The target is a DUF1844 domain-containing protein from unclassified Deltaproteobacteria, or possibly one domain of it: MGKGPPSLGAPRFLDLVHSLQMGAMVGLGMIQGPGGKRPPVDLPGAKDAIDLLGVLQEKTKGNLTKEEEDVLREGLYHLRMGYMALMNAPPAGHEKGGNQR

The starting design is an 87-residue minibinder: SPELEELVRRLLAYARSEGRSQEEAERPVLGFRLFMVEGQFLYEVAAAGGASPSDLSDEQRARLERRQGPIAEEVRRALERIRAAAA

Here is the predicted structure of the unmutated complex.
Amino acid sequence: MGKGPPSLGAPRFLDLVHSLQMGAMVGLGMIQGPGGKRPPVDLPGAKDAIDLLGVLQEKTKGNLTKEEEDVLREGLYHLRMGYMALMNAPPAGHEKGGNQR
Amino acid sequence: SPELEELVRRLLAYARSEGRSQEEAERPVLGFRLFMVEGQFLYEVAAAGGASPSDLSDEQRARLERRQGPIAEEVRRALERIRAAAA
Repeated sequence: MGKGPPSLGAPRFLDLVHSLQMGAMVGLGMIQGPGGKRPPVDLPGAKDAIDLLGVLQEKTKGNLTKEEEDVLREGLYHLRMGYMALMNAPPAGHEKGGNQR
Repeated sequence: SPELEELVRRLLAYARSEGRSQEEAERPVLGFRLFMVEGQFLYEVAAAGGASPSDLSDEQRARLERRQGPIAEEVRRALERIRAAAA
């Protein structure tokens, strides 16, 4: 309770939210790592992170600032949209070899 | 690009499956792409040992906005092409 915040050191609720959203984005294949390398898509991992954000939203209902609520709601909407778009994508391996359509 | 256009089509299909009109679906499609640009930016800030993603400086926010502008234009053009093809 009485520990003063060091700069950069105090975790905040939005840091937790951003961490989970980042994990989901990595699983969706949307984040480039060092050298431009993208981790492989991991839809089950992305879904786990998205589901945890949903649990967090429900458990914190009525107890968030407007900013916190907006970040969580907007992130969940976009992540769910991205997840569904990838669930419906054709298998990536069939696109290699010059097929452009 | 063809890859962006395909992503935009799939996102529109999802938004429309929720009962949104085409016009209602286009805003969240743009929002999604900008959300992804922001996510990439925040990842890079964290990887560089910079400020917390919750505490971007004004300079960092300006850099993010400069990345987002061209992306917003590209998405708008893809949406226009999709509308034109559907007409």

The site is largely helical and rich in methionine. The binder's first helix lies against target M81, M84 and A85. Its second helix runs from target Y77 and H78 across M25 and M22 to a loop carrying I31 and Q32, and the binder loop that follows meets target R12, D15 and H18. All structures and outcomes here are model predictions, not laboratory measurements. Mutations always refer to the binder.

Q: What happens when Q22R in the second helix is combined with S54E and D55F in the loop?

A: The calculation strongly disfavors this candidate. E54 forms a salt bridge with target R12 but gives up the serine's hydrogen bonds, and binder S52 also lets go of target D15. Neither R22 nor F55 finds a steady partner. An acid beside D15 is a plausible problem, though the mutations are not tested separately.

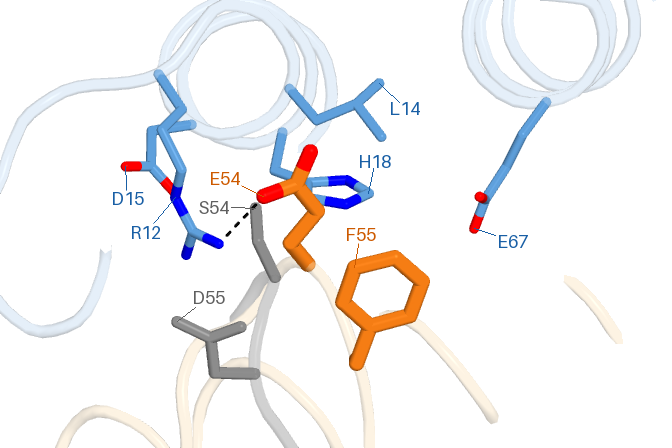
S54E and D55F near target R12, D15 and H18, with old side chains in gray, new ones in orange and target residues in blue. The close-ups each come from a single predicted structure, whose polar contacts are dashed; the text follows the consensus of the predictions, so the two can differ.

Q: How does G50D fare in the same loop?

A: The calculation has no real preference. The glycine only grazes target L8, and the aspartate makes no lasting contact, so this position seems to contribute little. The starting design stays.

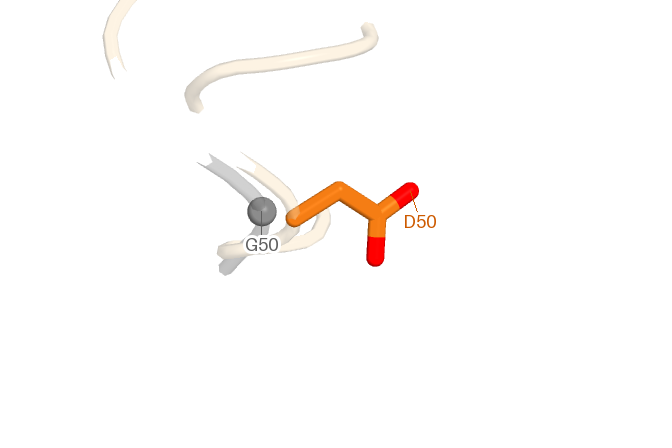
G50D, with no target residue close enough to draw.

Q: And L42S, in the second helix?

A: It is heavily disfavored. The leucine lightly touches target H18 and M22, while the serine only brushes M22. The binder shifts, picking up contacts through its first helix but losing its hold on target Y77 and Q21. Despite its light touch, the leucine may help seat the helix or support the binder's own fold.

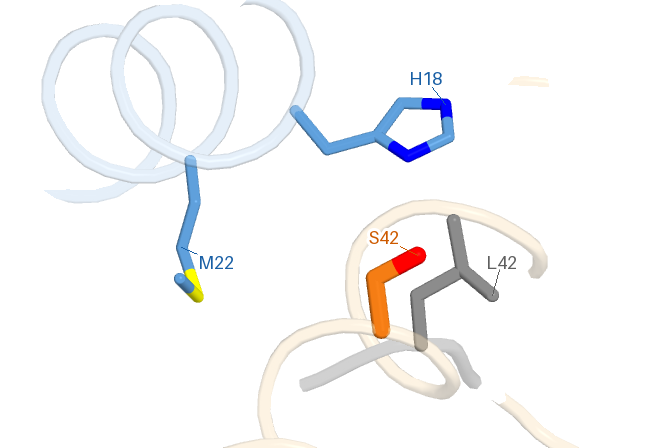
L42S beside target H18 and M22.

Q: What does D55N do in the loop?

A: The outcome is essentially unchanged. The aspartate barely reaches target R12, whereas the neutral asparagine hydrogen-bonds to it. The new bond brings no clear advantage, and the mutation is not kept.

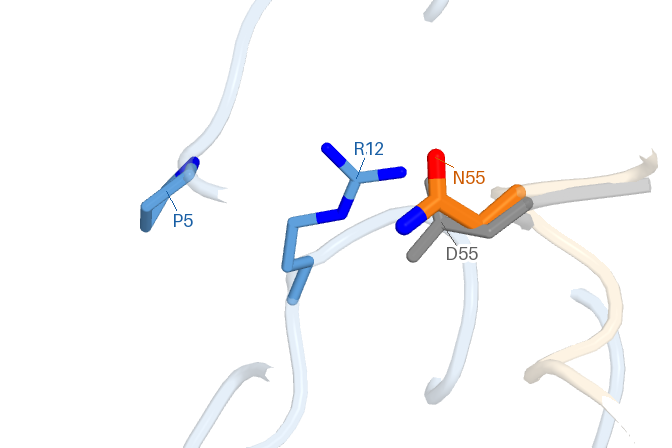
D55N with target P5 and R12.

Q: What about L42V?

A: The calculation comes down hard against it, and the binder can no longer be placed with confidence, leaving no contacts to interpret. Valine is hydrophobic like leucine, but shorter and less comfortable in a helix. Together with the serine result, this suggests that position 42 needs reach as well as a suitable chemistry.

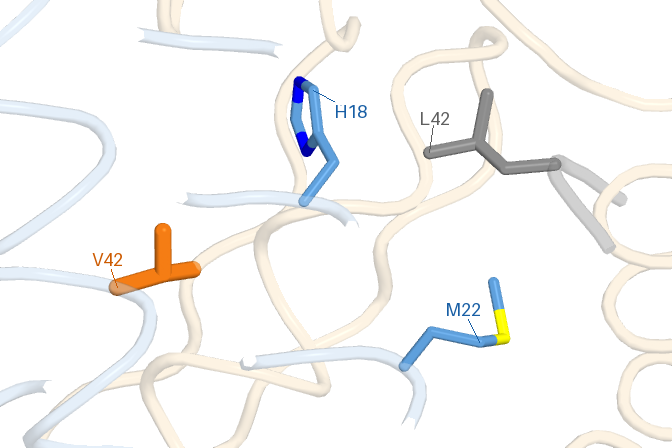
L42V laid onto the earlier design's pose, near target H18 and M22.

Q: How do P28L, G39S and Y43R work together along the second helix?

A: The combination is disfavored. L28 keeps the proline's contact with target M81 but loses Y77. S39 rests on target M25, and R43 holds target M22 and I31 without reaching G33. The binder moves, gaining a salt bridge from its E3 to target R38 while its Q40 loses a hydrogen bond to the target backbone. No single mutation can be blamed.

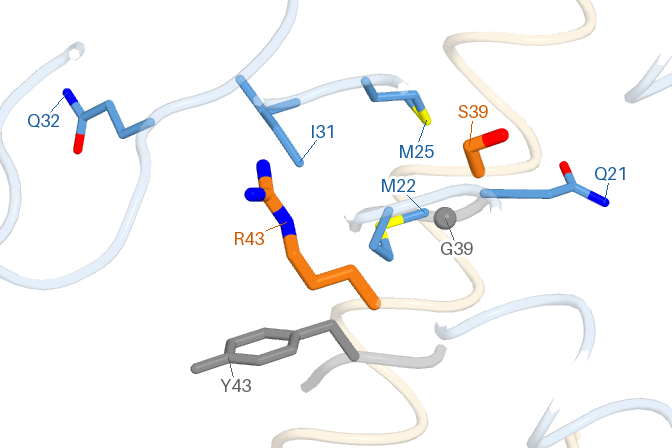
Y43R and G39S near target M22, M25 and I31, with the old binder laid onto the new pose.

Q: What comes of G31A, F35W and L42R, also in that helix?

A: This candidate is disfavored by the calculation. Like the glycine, A31 hardly meets target H18's counterpart on the other side of the site, H78. W35 stays in the phenylalanine's pocket but trades target Q21 for E74, and the long R42 lies against target H18. Binder R20 loses its hydrogen bond to target Y77. The larger ring or the new charge could be responsible.

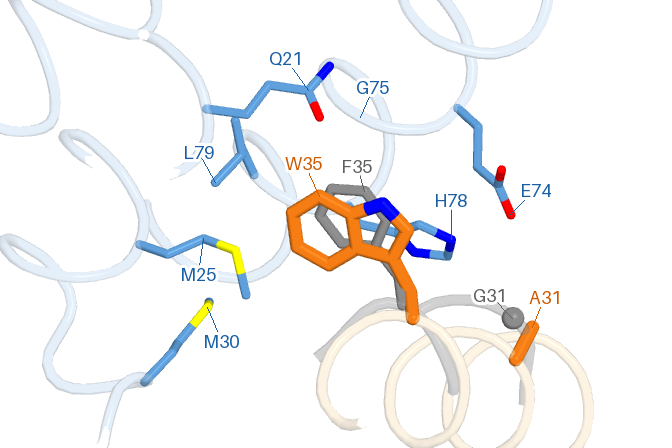
F35W and G31A among target Q21, M25, E74, H78 and L79.

Q: What if F35H and Q40N are joined by G50M?

A: The set is strongly disfavored, and no reliable pose emerges. Histidine puts a polar ring where F35 nestles against target M25, G75 and L79, and asparagine shortens the side chain that reaches target Q32. Either could matter more than the peripheral M50, but that is inference from the earlier structure.

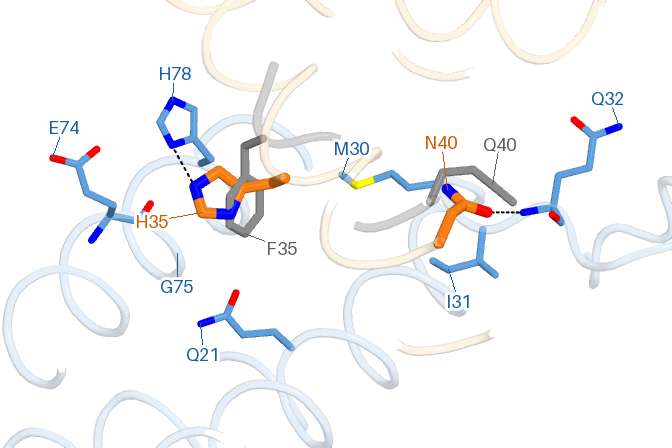
F35H and Q40N with target Q21, I31, Q32 and H78.

Q: What is the effect of Q40A alone?

A: The calculation disfavors it. Alanine still touches target I31 but loses both the packing on Q32 and the hydrogen bond to its backbone. Binder S54 also drops a bond to target D15. The glutamine's length and amide probably help fasten the second helix to the target's loop.

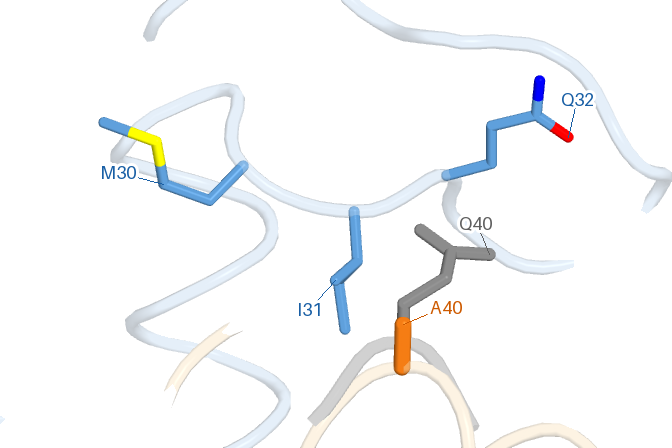
Q40A next to target M30, I31 and Q32.

Q: How is the loop mutation D55I received?

A: It is neither favored nor disfavored. The isoleucine only skims target M1 and R12, and binder S52 loses its hydrogen bond to target D15. In this loop, a hydrophobic side chain finds little to rest against, so the starting design remains the best design so far.

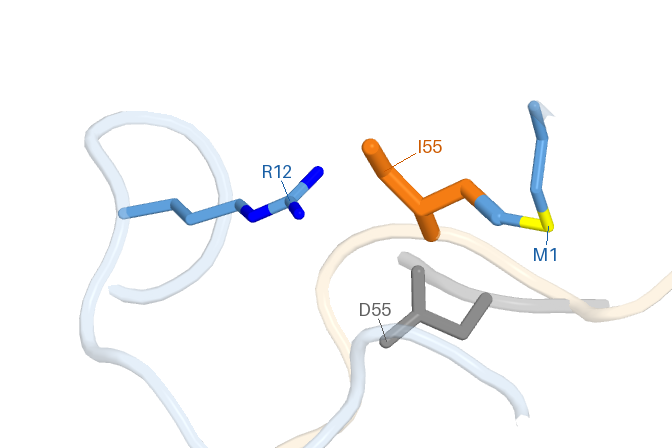
D55I near target M1 and R12.

Q: What about E18F, in the first helix?

A: This mutation is disfavored. The glutamate sits at the fringe of target Y77, and the phenylalanine makes no steady contact with the target. Nearby, binder R20 loses its hydrogen bond to Y77. The likely result is an exposed hydrophobic ring with nothing gained in exchange.

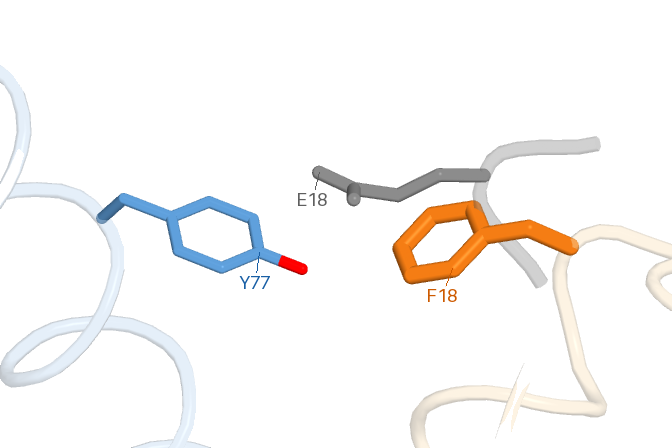
E18F beside target Y77.

Q: What happens with G39M in the second helix plus P53F and D55F in the loop?

A: The calculation favors this candidate, and all three mutations carry forward in the new best design so far. G39 scarcely touches the target, but M39 extends onto target Q21 and M25. P53 rests only on target H18, while F53 spreads over H18, S19 and M22 and hydrogen-bonds to D15 through its backbone, something proline's nitrogen cannot do. F55 settles against target P11. Filling space along a methionine-rich surface is a reasonable explanation, although the credit belongs to the group.

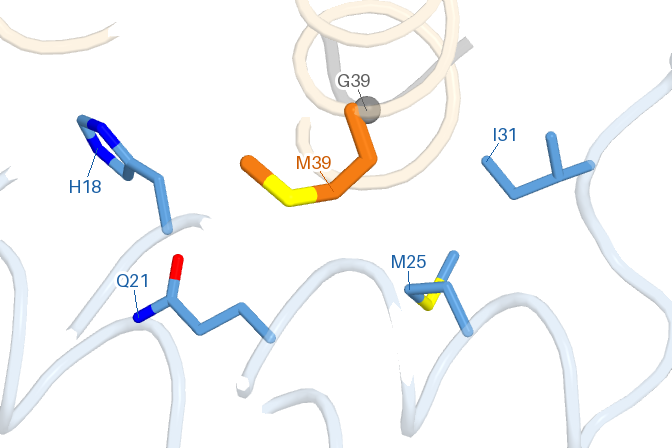
G39M among target H18, Q21, M25 and I31.

Q: On that design, what does F55I do?

A: It is favored by the calculation and joins the best design so far. Isoleucine makes less contact with target P11 than phenylalanine does, but its neighbors gain: binder F53 packs against target D15, and binder S54 packs on target L14 and hydrogen-bonds to its backbone. The smaller side chain may let the loop sit closer. Isoleucine makes no difference as a replacement for the original aspartate, so its value seems to depend on what it replaces and what surrounds it.

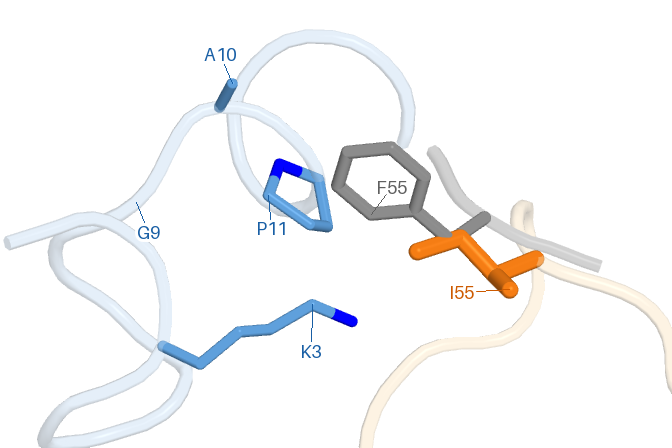
F55I with target K3, G9, A10 and P11.

Q: How does F35Y compare?

A: The calculation treats it as about even, and F35 stays. Tyrosine preserves the packing on target M25, G75, H78 and L79, and turns the contact with Q21 into a hydrogen bond. The pocket appears to accept a hydroxyl on the same ring without rewarding it.

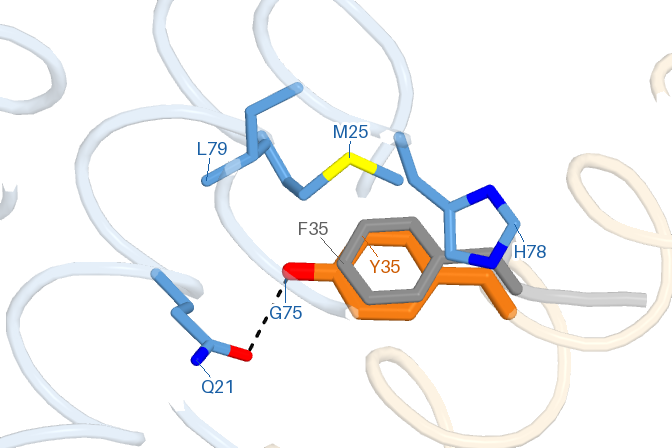
F35Y surrounded by target Q21, M25, G75, H78 and L79.

Q: And I71M, in the binder's third helix?

A: Little changes, and it is not adopted. Neither side chain has a steady contact with the target. Binder R10 slips off target A89, with no evident cost.

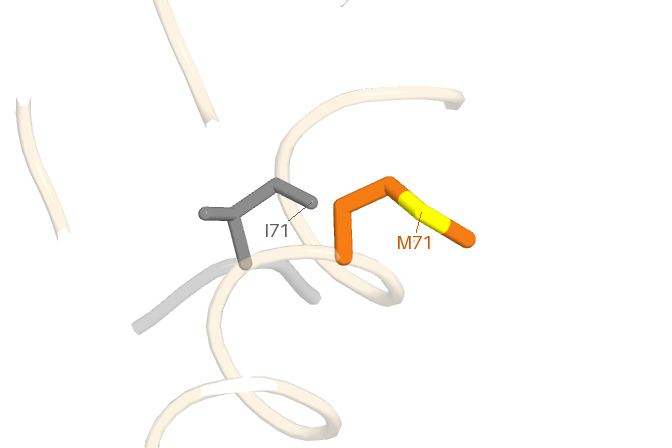
I71M, with no target residue near enough to show.

Q: What does G31R bring to the second helix?

A: The result is a draw, so the glycine stays. Where G31 just brushes target H78, arginine reaches out to form a salt bridge with target E74. Meanwhile binder F32 loses contact with target M25. The lost packing may offset the charge pair, or a bridge at the rim may simply be worth little.

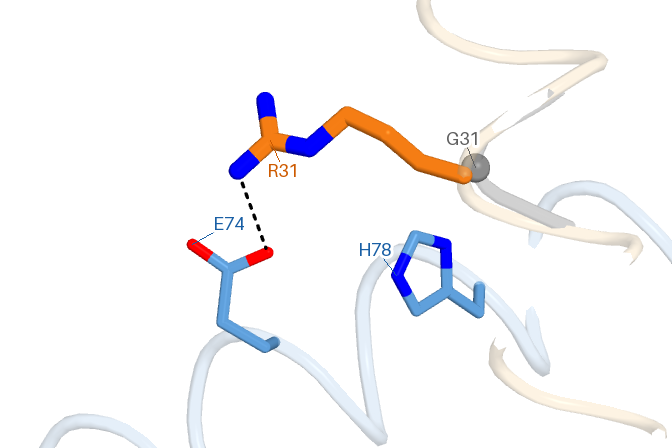
G31R near target E74 and H78.

Q: What if G31R comes with F35W and I55F?

A: The calculation disfavors the trio. R31 again pairs with target E74, and W35 touches the same residues as the phenylalanine. F55 turns toward target P5 and P6, away from P11. Binder R20 bonds to target Y77, but binder P28 and F32 lose target M81 and M25, respectively. Since G31R alone is neutral, suspicion falls on the other mutations, especially I55F, which undoes a favored change.

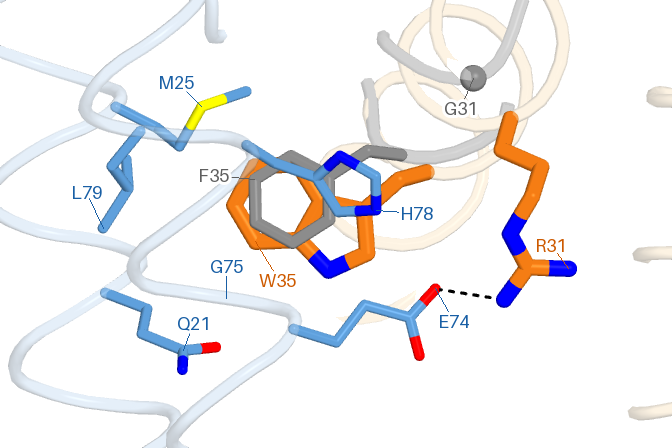
F35W and G31R with target Q21, M25, E74 and H78.

Q: How do F35W and I55F fare with S54E?

A: They are sharply disfavored. W35 exchanges target Q21 for E74, F55 lies on target P6, and binder M39 loses target Q21. E54 keeps only packing on target L14, abandoning the serine's hydrogen bonds to L14, D15 and H18. Both candidates containing S54E fall far behind, which points to a small hydrogen-bonding residue here, though neither isolates the mutation.

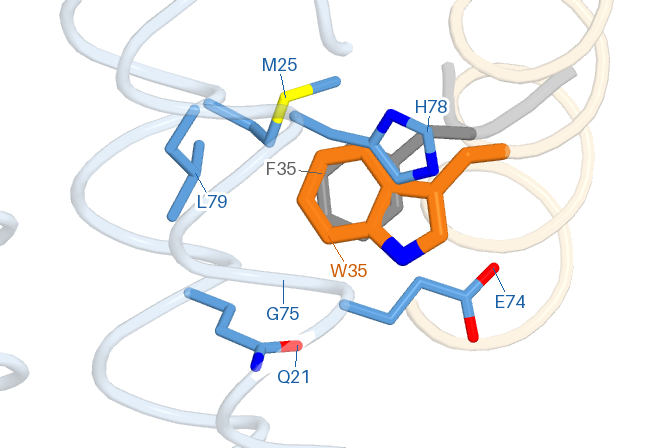
F35W among target Q21, M25, E74, G75, H78 and L79.

The best design overall carries G39M, P53F and D55I. The calculation favors it strongly over the start, and its predicted interface is confident.

Its sequence is: SPELEELVRRLLAYARSEGRSQEEAERPVLGFRLFMVEMQFLYEVAAAGGASFSILSDEQRARLERRQGPIAEEVRRALERIRAAAA

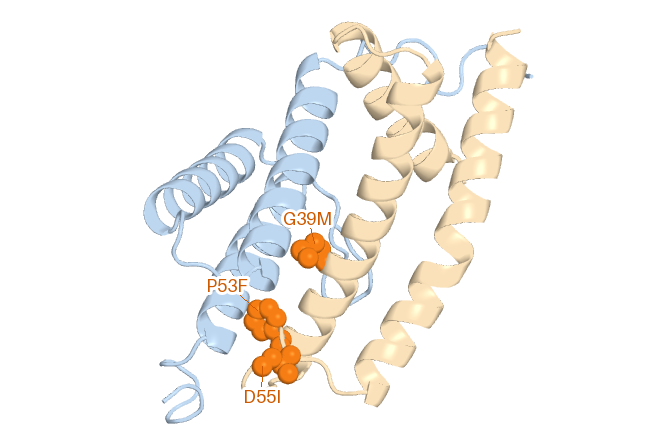
The final complex, with the target in pale blue, the binder in pale orange and side chains that differ from the start as orange spheres.

For this target, the predictions favor a broad hydrophobic face on the binder's second helix. F32 covers target M25, M30, H78 and M81, and position 35 takes phenylalanine or tyrosine in the pocket formed by target M25, G75, H78 and L79. Binder M36, M39 and Y43 continue across the target's methionines, while binder L11, Y14 and P28 surround target M81. Position 42 does best with leucine, and position 40 with a glutamine that reaches the backbone of target Q32.

In the binder's loop, the favored arrangement is serines at 52 and 54 bonding to target D15, an aromatic ring at 53 over target H18 and M22, and isoleucine in preference to phenylalanine at 55. The predictions argue against shortening L42 or Q40, or putting phenylalanine at binder position 18. Glutamate at 54 and tryptophan or histidine at 35 also look best avoided, though they appear only in combinations. Extra polar contacts with target R12, Q21 or E74 bring no clear predicted gain.